The binder covers a patch of aromatic and aliphatic side chains on a putative acetyltransferase from Bacillaceae, and reaches onto neighbouring strands and loops that carry more polar groups.

Target sequence: MIDTENIKIMEIESRFEREAKRVILAGMEEYFGFIDHSLNPDLDDILLSYQKVGSKFLIAVFEARVIATAAVVKEDEGTARLVRMSVVKEFRRSGIGRRMLRSMERYAFQTGYRKLVLETHREWEQAIRFYMDNGYEMYVDDGQRAHMWKDVITNSCSPEDFS

Starting minibinder, 64 residues: MEYEPMTEEVLEEFMELANRGHIKETMKDFRKDLERSVKRGEITPEEARSYLRKLYDYSSPPFV

The two are predicted to dock like this:
Amino acid sequence: MIDTENIKIMEIESRFEREAKRVILAGMEEYFGFIDHSLNPDLDDILLSYQKVGSKFLIAVFEARVIATAAVVKEDEGTARLVRMSVVKEFRRSGIGRRMLRSMERYAFQTGYRKLVLETHREWEQAIRFYMDNGYEMYVDDGQRAHMWKDVITNSCSPEDFS
Amino acid sequence: MEYEPMTEEVLEEFMELANRGHIKETMKDFRKDLERSVKRGEITPEEARSYLRKLYDYSSPPFV
């Protein structure tokens, strides 16, 4: 039985880098059917790869283990791209994916981005439904990927946002 | 399929296959074709890595 109140969302730290990489690569293996470290070079040094202004790499930690990741990178002055979303299988029905997404949306808003964008495989219905349930809309279907977006100013803005 | 040396046209065929949602089988078949092309001396290992990266990046969910 998972006690979700004991899950802590935080910025990546050096002591968690190896495990965060393992969590992401496990998700890639589930998707592609193989692991190839050379195809994921940002994971060789996550702190370095995500230190650029406007980037953020978050992890979720439960009992000292990394159980989820999420990151954004700057695409342009008003747009951040959501990448490296991964949740370990045992935690996928715990709401942690939504919590990670909300934390990243808050960061995007506080940083001055207007939009979060992402791409997912057209045939991955579960991912598309997850993002649509969280307020993302498809804006381009380019024949290979669903391009989805959310306005973090309008859709996640609240008068109670104290930043 | 009849053997063909790996080219940009073959890569594009695999990209279309990836778009149909059979990603694991597509990547498996593509990697086998790359391996055969290298063994036959028709591309270098470095060229094979370049083709593999192209399909991998093309087919990836929201990554950098």

Binder helices 2 and 3 lie against target Tyr31, Phe32, Phe34 and Leu39, while the binder's C-terminal loop passes target Thr120. All structures and effects on binding described here come from computation, with no experimental measurement. Each variant is compared with the parent sequence, the best design up to that point.

What happens when binder Arg31 changes to Ala and Phe63 to Trp?

Prediction: The modelled interface deteriorates sharply. In the parent sequence, Arg31 rests on target Phe34 and Phe63 grazes target Met28. The variant cannot be placed reliably, so its contacts offer no explanation.

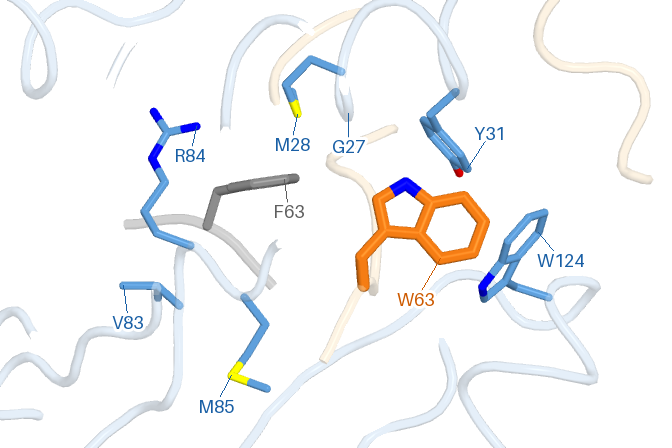
Phe63 to Trp, overlaid on the parent pose near target Met28, Met85 and Trp124, with the old side chain gray, the new orange and target residues blue. Each close-up shows one of several predicted models, with close polar atoms joined by dashes; the description keeps to bonds found in a majority of the models.

How does the binder fare with Arg53 to Lys and Ser59 to Ala?

Prediction: It is predicted to bind more tightly, and both replacements are kept. Lys53 still lies against target Leu39 and adds a hydrogen bond to its backbone. Ala59 preserves serine's contacts with target Tyr31 and Phe32, and its methyl group may better suit these aromatic neighbours. Binder Pro61 also gains target Trp124.

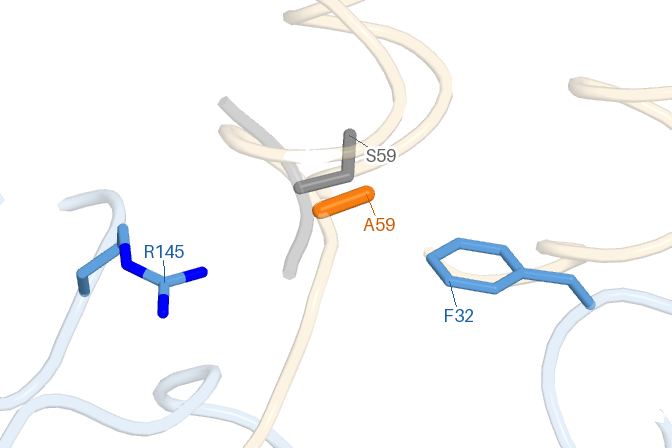
Ser59 to Ala, beside target Phe32 and Arg145.

What follows from Lys24 to Leu with Leu52 to Ala?

Prediction: Much weaker binding is expected. Lys24 in the parent sequence hydrogen-bonds to the target's Glu30 backbone and lies along Tyr31, Phe32 and Gly33, while binder Leu52 meets target Leu39. Shortening either could remove support, but the variant has no dependable pose to confirm this.

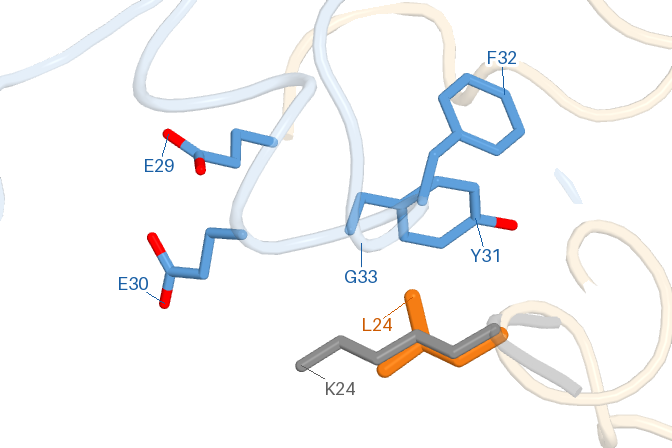
Lys24 to Leu, overlaid on the parent pose near target Glu30, Tyr31 and Phe32.

What do Asn19 to Asp, Ser60 to Arg and Val64 to Met do together?

Prediction: Modelled binding is about unchanged, and the parent sequence stays. Asp19 adds a hydrogen bond to target His121, and Met64 settles on target Gly27 and Met28. These gains may be offset by lost backbone hydrogen bonds, from binder position 60 to target Arg145 and from binder Ala18 to target His121.

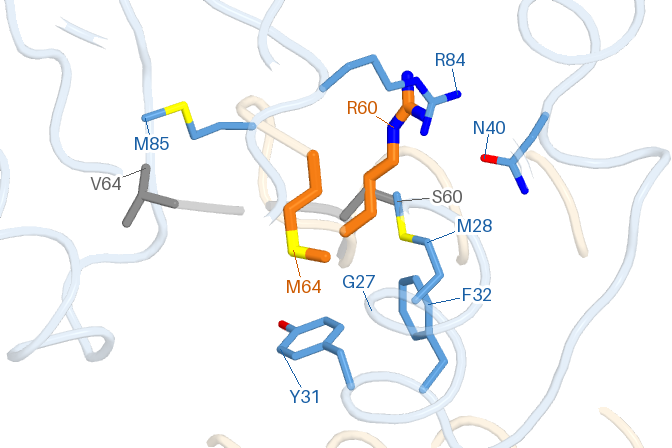
Val64 to Met and Ser60 to Arg near target Gly27, Met28 and Phe32, with the parent overlaid on the new pose.

What about Arg20 to Tyr, Leu52 to Lys and Val64 to Leu?

Prediction: This variant is predicted to bind far more weakly. Lys52 keeps target Leu39 and forms a salt bridge with target Asp36, Tyr20 loses a faint contact with target Glu123, and Leu64, like valine, only skims the surface. These contacts do not explain so large a loss.

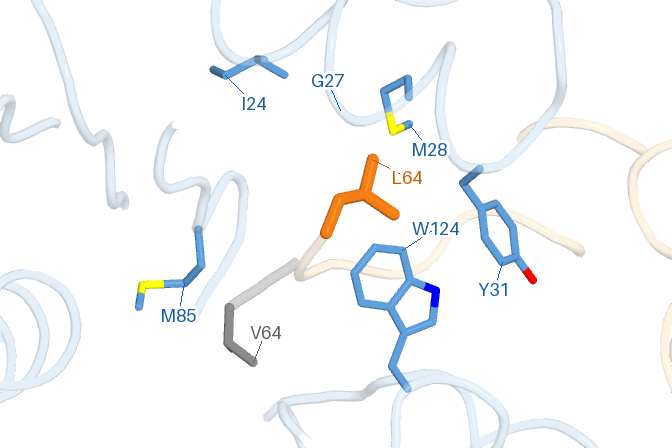
Val64 to Leu near target Met28, Met85 and Trp124, with the parent overlaid on the new pose.

How do Lys24 to Val, Tyr58 to Ser and Phe63 to Met affect the interface?

Prediction: The modelled interface deteriorates. Val24 retains only target Gly33, Ser58 gives up tyrosine's packing and hydrogen bond with target Gln144, and Met63 merely brushes target Met85, where phenylalanine sits closely. Any of these losses could contribute.

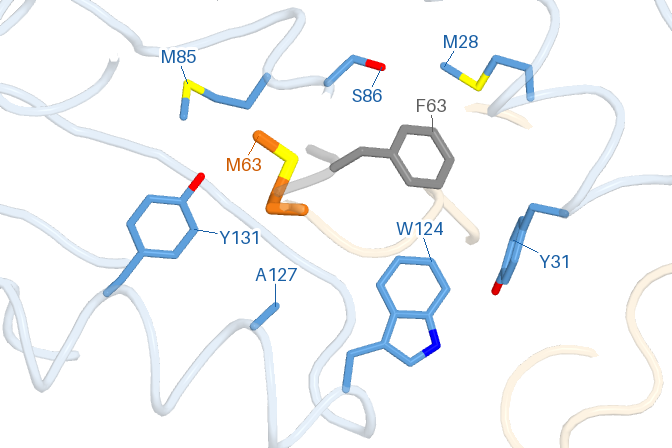
Phe63 to Met, beside target Met85 and Tyr131.

What comes of Ala59 to Trp and Phe63 to His?

Prediction: Computed binding is weaker. Trp59 reaches target His121 and Arg145 but loses the backbone hydrogen bond to target Tyr31, which binder Pro61 also leaves. His63 trades target Met85 for Arg84, suggesting that the new contacts do not repay the nonpolar packing surrendered.

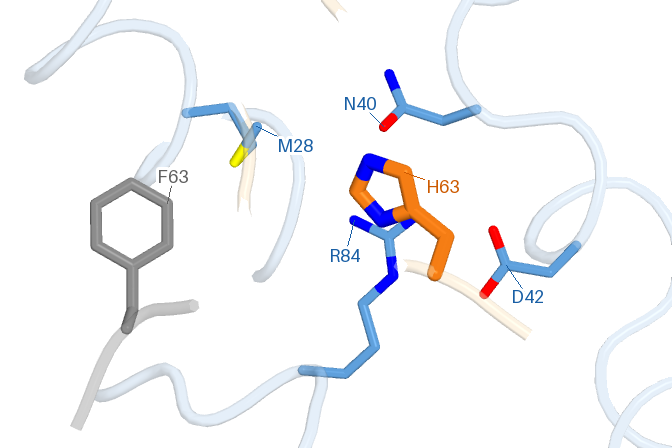
Phe63 to His near target Met28 and Arg84, with the parent overlaid on the new pose.

What is the effect of Ile23 to Tyr with Arg31 to Met?

Prediction: The modelled interface deteriorates greatly. Position 23 still meets target Tyr31 and Phe32, and position 31 still meets target Phe34. Hydrogen bonds rearrange elsewhere, with losses at binder Ala18 and Ser60 and gains at Arg49 and Ala59, leaving the cause unclear.

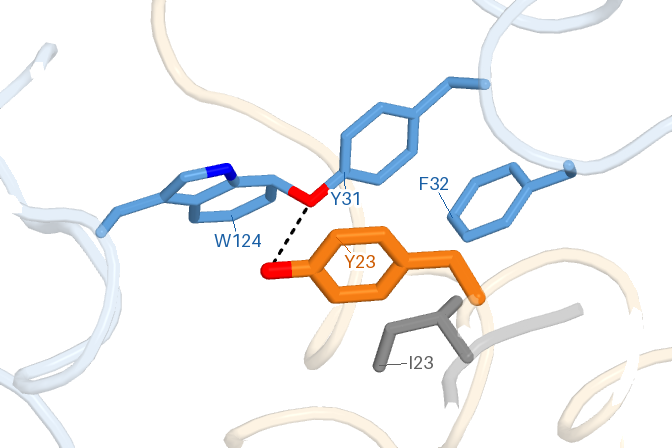
Ile23 to Tyr, beside target Tyr31, Phe32 and Trp124.

How does the binder respond to Pro62 to Ser and Val64 to Met?

Prediction: The modelled interface improves, and this variant becomes the parent sequence. Where proline only rests on target Glu119 and Thr120, Ser62 hydrogen-bonds to target Thr120 and Tyr131. The longer Met64 reaches target Gly27 and Met28, and its backbone bonds to target Met85 and Arg92. Since Met64 brings no net gain in the earlier combination, freeing the loop from proline may help it settle.

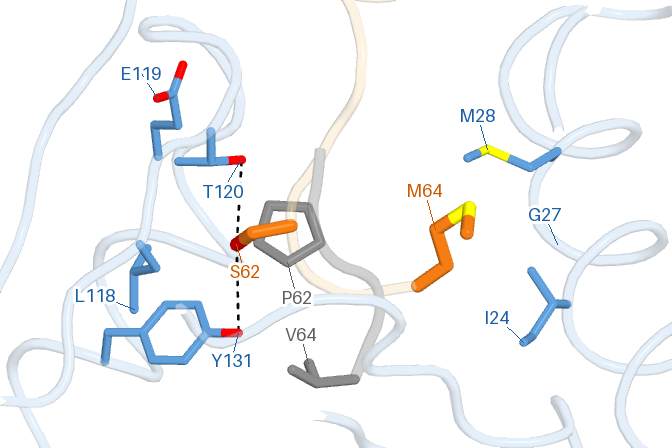
Val64 to Met and Pro62 to Ser near target Met28, Thr120 and Tyr131, with the parent overlaid on the new pose.

What happens with Met27 to Phe, Tyr58 to Gln and Pro61 to Trp?

Prediction: The variant is predicted to bind much more weakly. Phe27 keeps target Phe32 and Phe34, but Gln58 retains only a backbone hydrogen bond to target Arg145. Trp61 leaves target Trp124 for new contacts, while binder Ala59 and Ser60 lose backbone bonds to target Tyr31 and His121, respectively. The bulky ring may displace the loop.

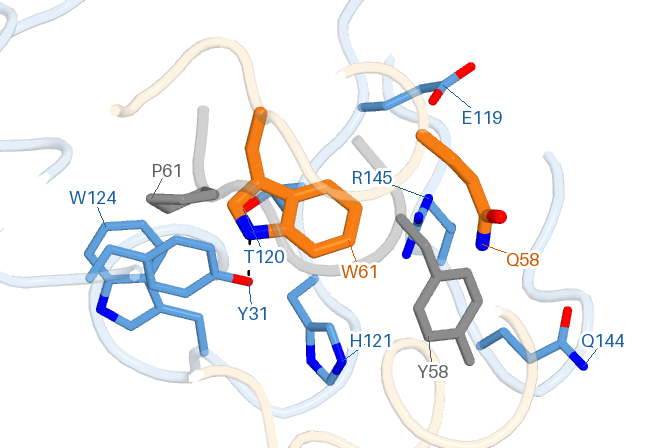
Pro61 to Trp and Tyr58 to Gln, among target Tyr31, His121, Gln144 and Arg145.

What do Phe63 to Ile and Met64 to Phe bring?

Prediction: Weaker binding is expected. Ile63 keeps target Met85 and Tyr131 but loses Ser86, Val87 and Phe130, perhaps because it spans less surface than a ring. Phe64 still covers target Gly27 and Met28 and adds Trp124, while binder Asn19 and Tyr58 lose contacts with target His121.

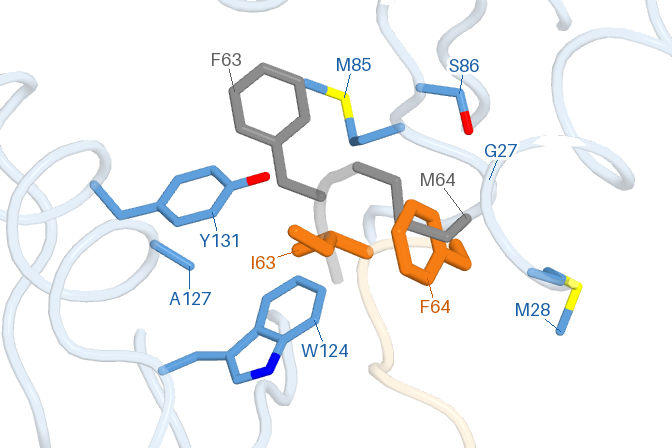
Phe63 to Ile and Met64 to Phe, among target Met28, Met85, Trp124 and Tyr131.

How do Arg31 to Glu, Asp57 to Trp and Ser62 to Asp fare?

Prediction: The modelled interface deteriorates severely. Glu31 lets go of target Phe34, and Asp62 shifts from target Thr120 toward Met85, a nonpolar neighbour that probably suits a carboxylate poorly. Binder Phe63 loses that methionine, and Trp57's added packing against target Arg145 apparently cannot compensate.

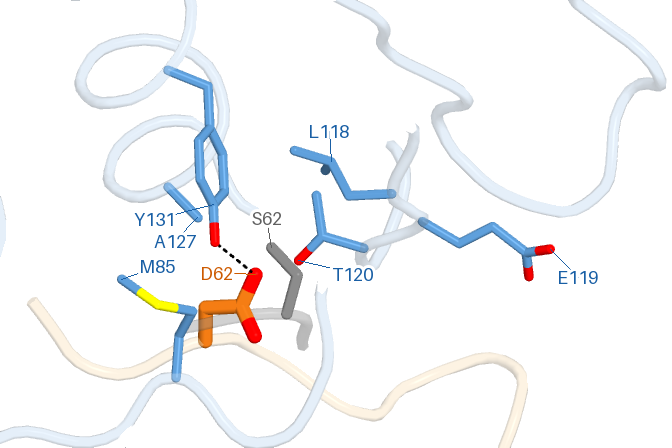
Ser62 to Asp, beside target Met85, Thr120 and Tyr131.

What results from Ser62 to His and Met64 to Arg?

Prediction: This variant is predicted to bind more weakly. His62 keeps target Tyr131 but loses Thr120. Arg64 leaves target Gly27 and Met28 for a site where it pairs with target Glu75, although repulsion from nearby target Arg81 may undercut that salt bridge.

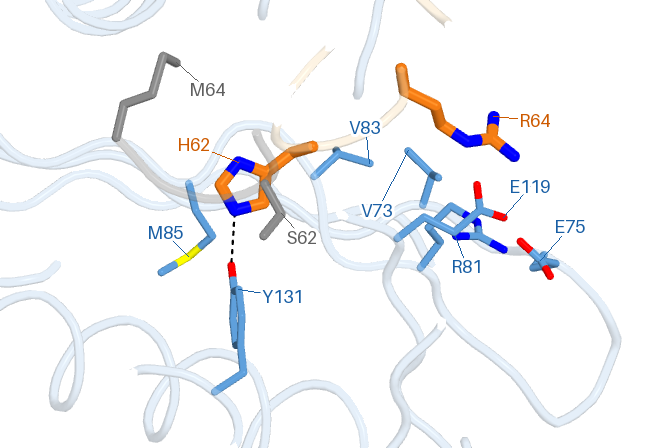
Ser62 to His and Met64 to Arg, among target Glu75, Arg81 and Tyr131.

What about Arg20 to Lys, Lys39 to Glu and Ser60 to Arg?

Prediction: The variant is predicted to bind more tightly, and all three replacements carry forward. Lys20 only grazes target Glu123, and binder position 39 has no stable contact before or after. Arg60 exchanges serine's backbone hydrogen bonds for packing against target Met28 and Phe32, despite the like charge of target Arg84 nearby. Its long hydrocarbon segment may help, though the earlier neutral variant containing Arg60 suggests that context matters.

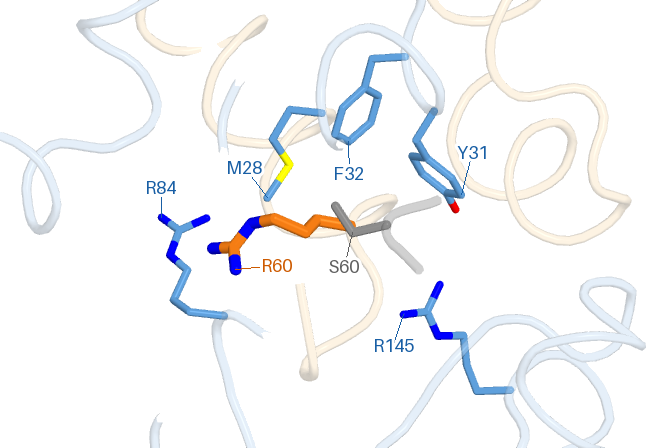
Ser60 to Arg, beside target Met28, Phe32 and Arg84.

What follows from Tyr56 to Trp and Tyr58 to Glu?

Prediction: Computed binding is far weaker. Trp56 gains target Met28 but loses target Phe34 and the hydrogen bond to target Asn40. Glu58 keeps the backbone bond to target Arg145. This hints that tyrosine fits position 56 better, although neither replacement is tested alone.

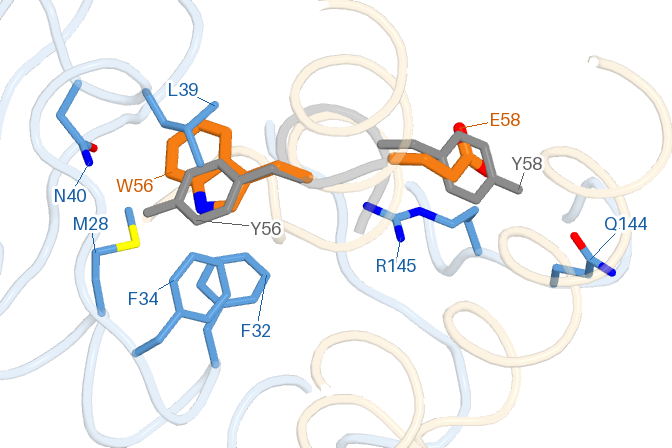
Tyr56 to Trp and Tyr58 to Glu, among target Phe34, Asn40 and Arg145.

What is the effect of Asn19 to Asp and Glu46 to Lys?

Prediction: The modelled interface holds about level, so the parent sequence stays. Asp19 swaps hydrogen bonds to target Gln144 and Arg145 for a salt bridge with that arginine, plausibly an even trade. Binder position 46 makes no lasting contact either way, and Phe63 loses target Leu82 and Met85.

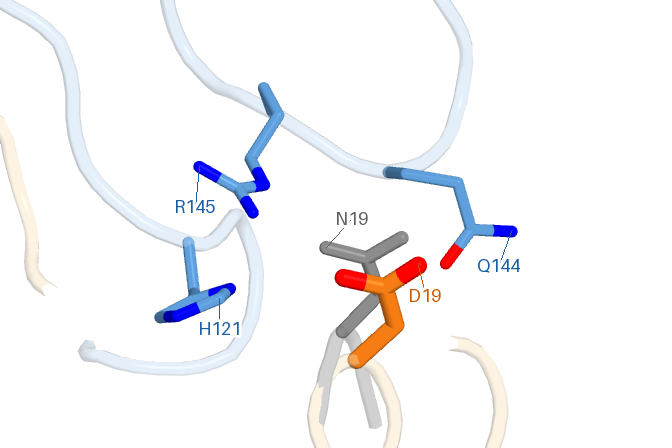
Asn19 to Asp, beside target His121, Gln144 and Arg145.

The best design overall combines Arg20 to Lys, Lys39 to Glu, Arg53 to Lys, Ser59 to Ala, Ser60 to Arg, Pro62 to Ser and Val64 to Met. It is predicted to bind far more tightly than the starting design, with a confidently modelled interface.

Final sequence: MEYEPMTEEVLEEFMELANKGHIKETMKDFRKDLERSVERGEITPEEARSYLKKLYDYARPSFM

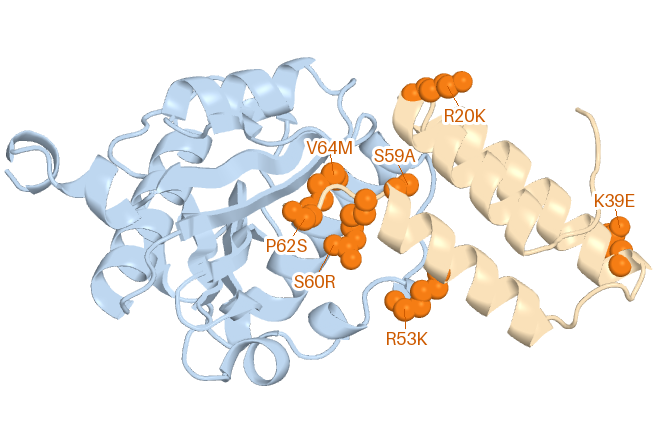
The final complex, with the target pale blue, the binder pale orange and side chains that differ from the start as orange spheres.

The predictions favor binder helices that cover target Tyr31, Phe32, Phe34 and Leu39 with nonpolar surface. Binder Ile23, Met27, Leu52 and the small Ala59 supply it, along with the long stems of Lys24, Arg31 and Lys53. Binder Tyr56 combines ring packing with a hydrogen bond to target Asn40, while position 19 accepts Asn or Asp opposite target Gln144 and Arg145.

In the binder's loop, they favor Arg60 against target Met28 and Phe32, compact Pro61 against target Tyr31 and Trp124, a small hydrogen-bonding Ser62, aromatic Phe63 among target Met85, Trp124 and Tyr131, and flexible, nonpolar Met64 on target Met28.

They disfavor variants that replace binder Lys24, Arg31, Leu52, Tyr58 or Phe63, put tryptophan at 56, 59 or 61, or place a charge at 62 or 64, even when a new salt bridge forms. Because every variant combines replacements, these preferences for individual positions remain inferences.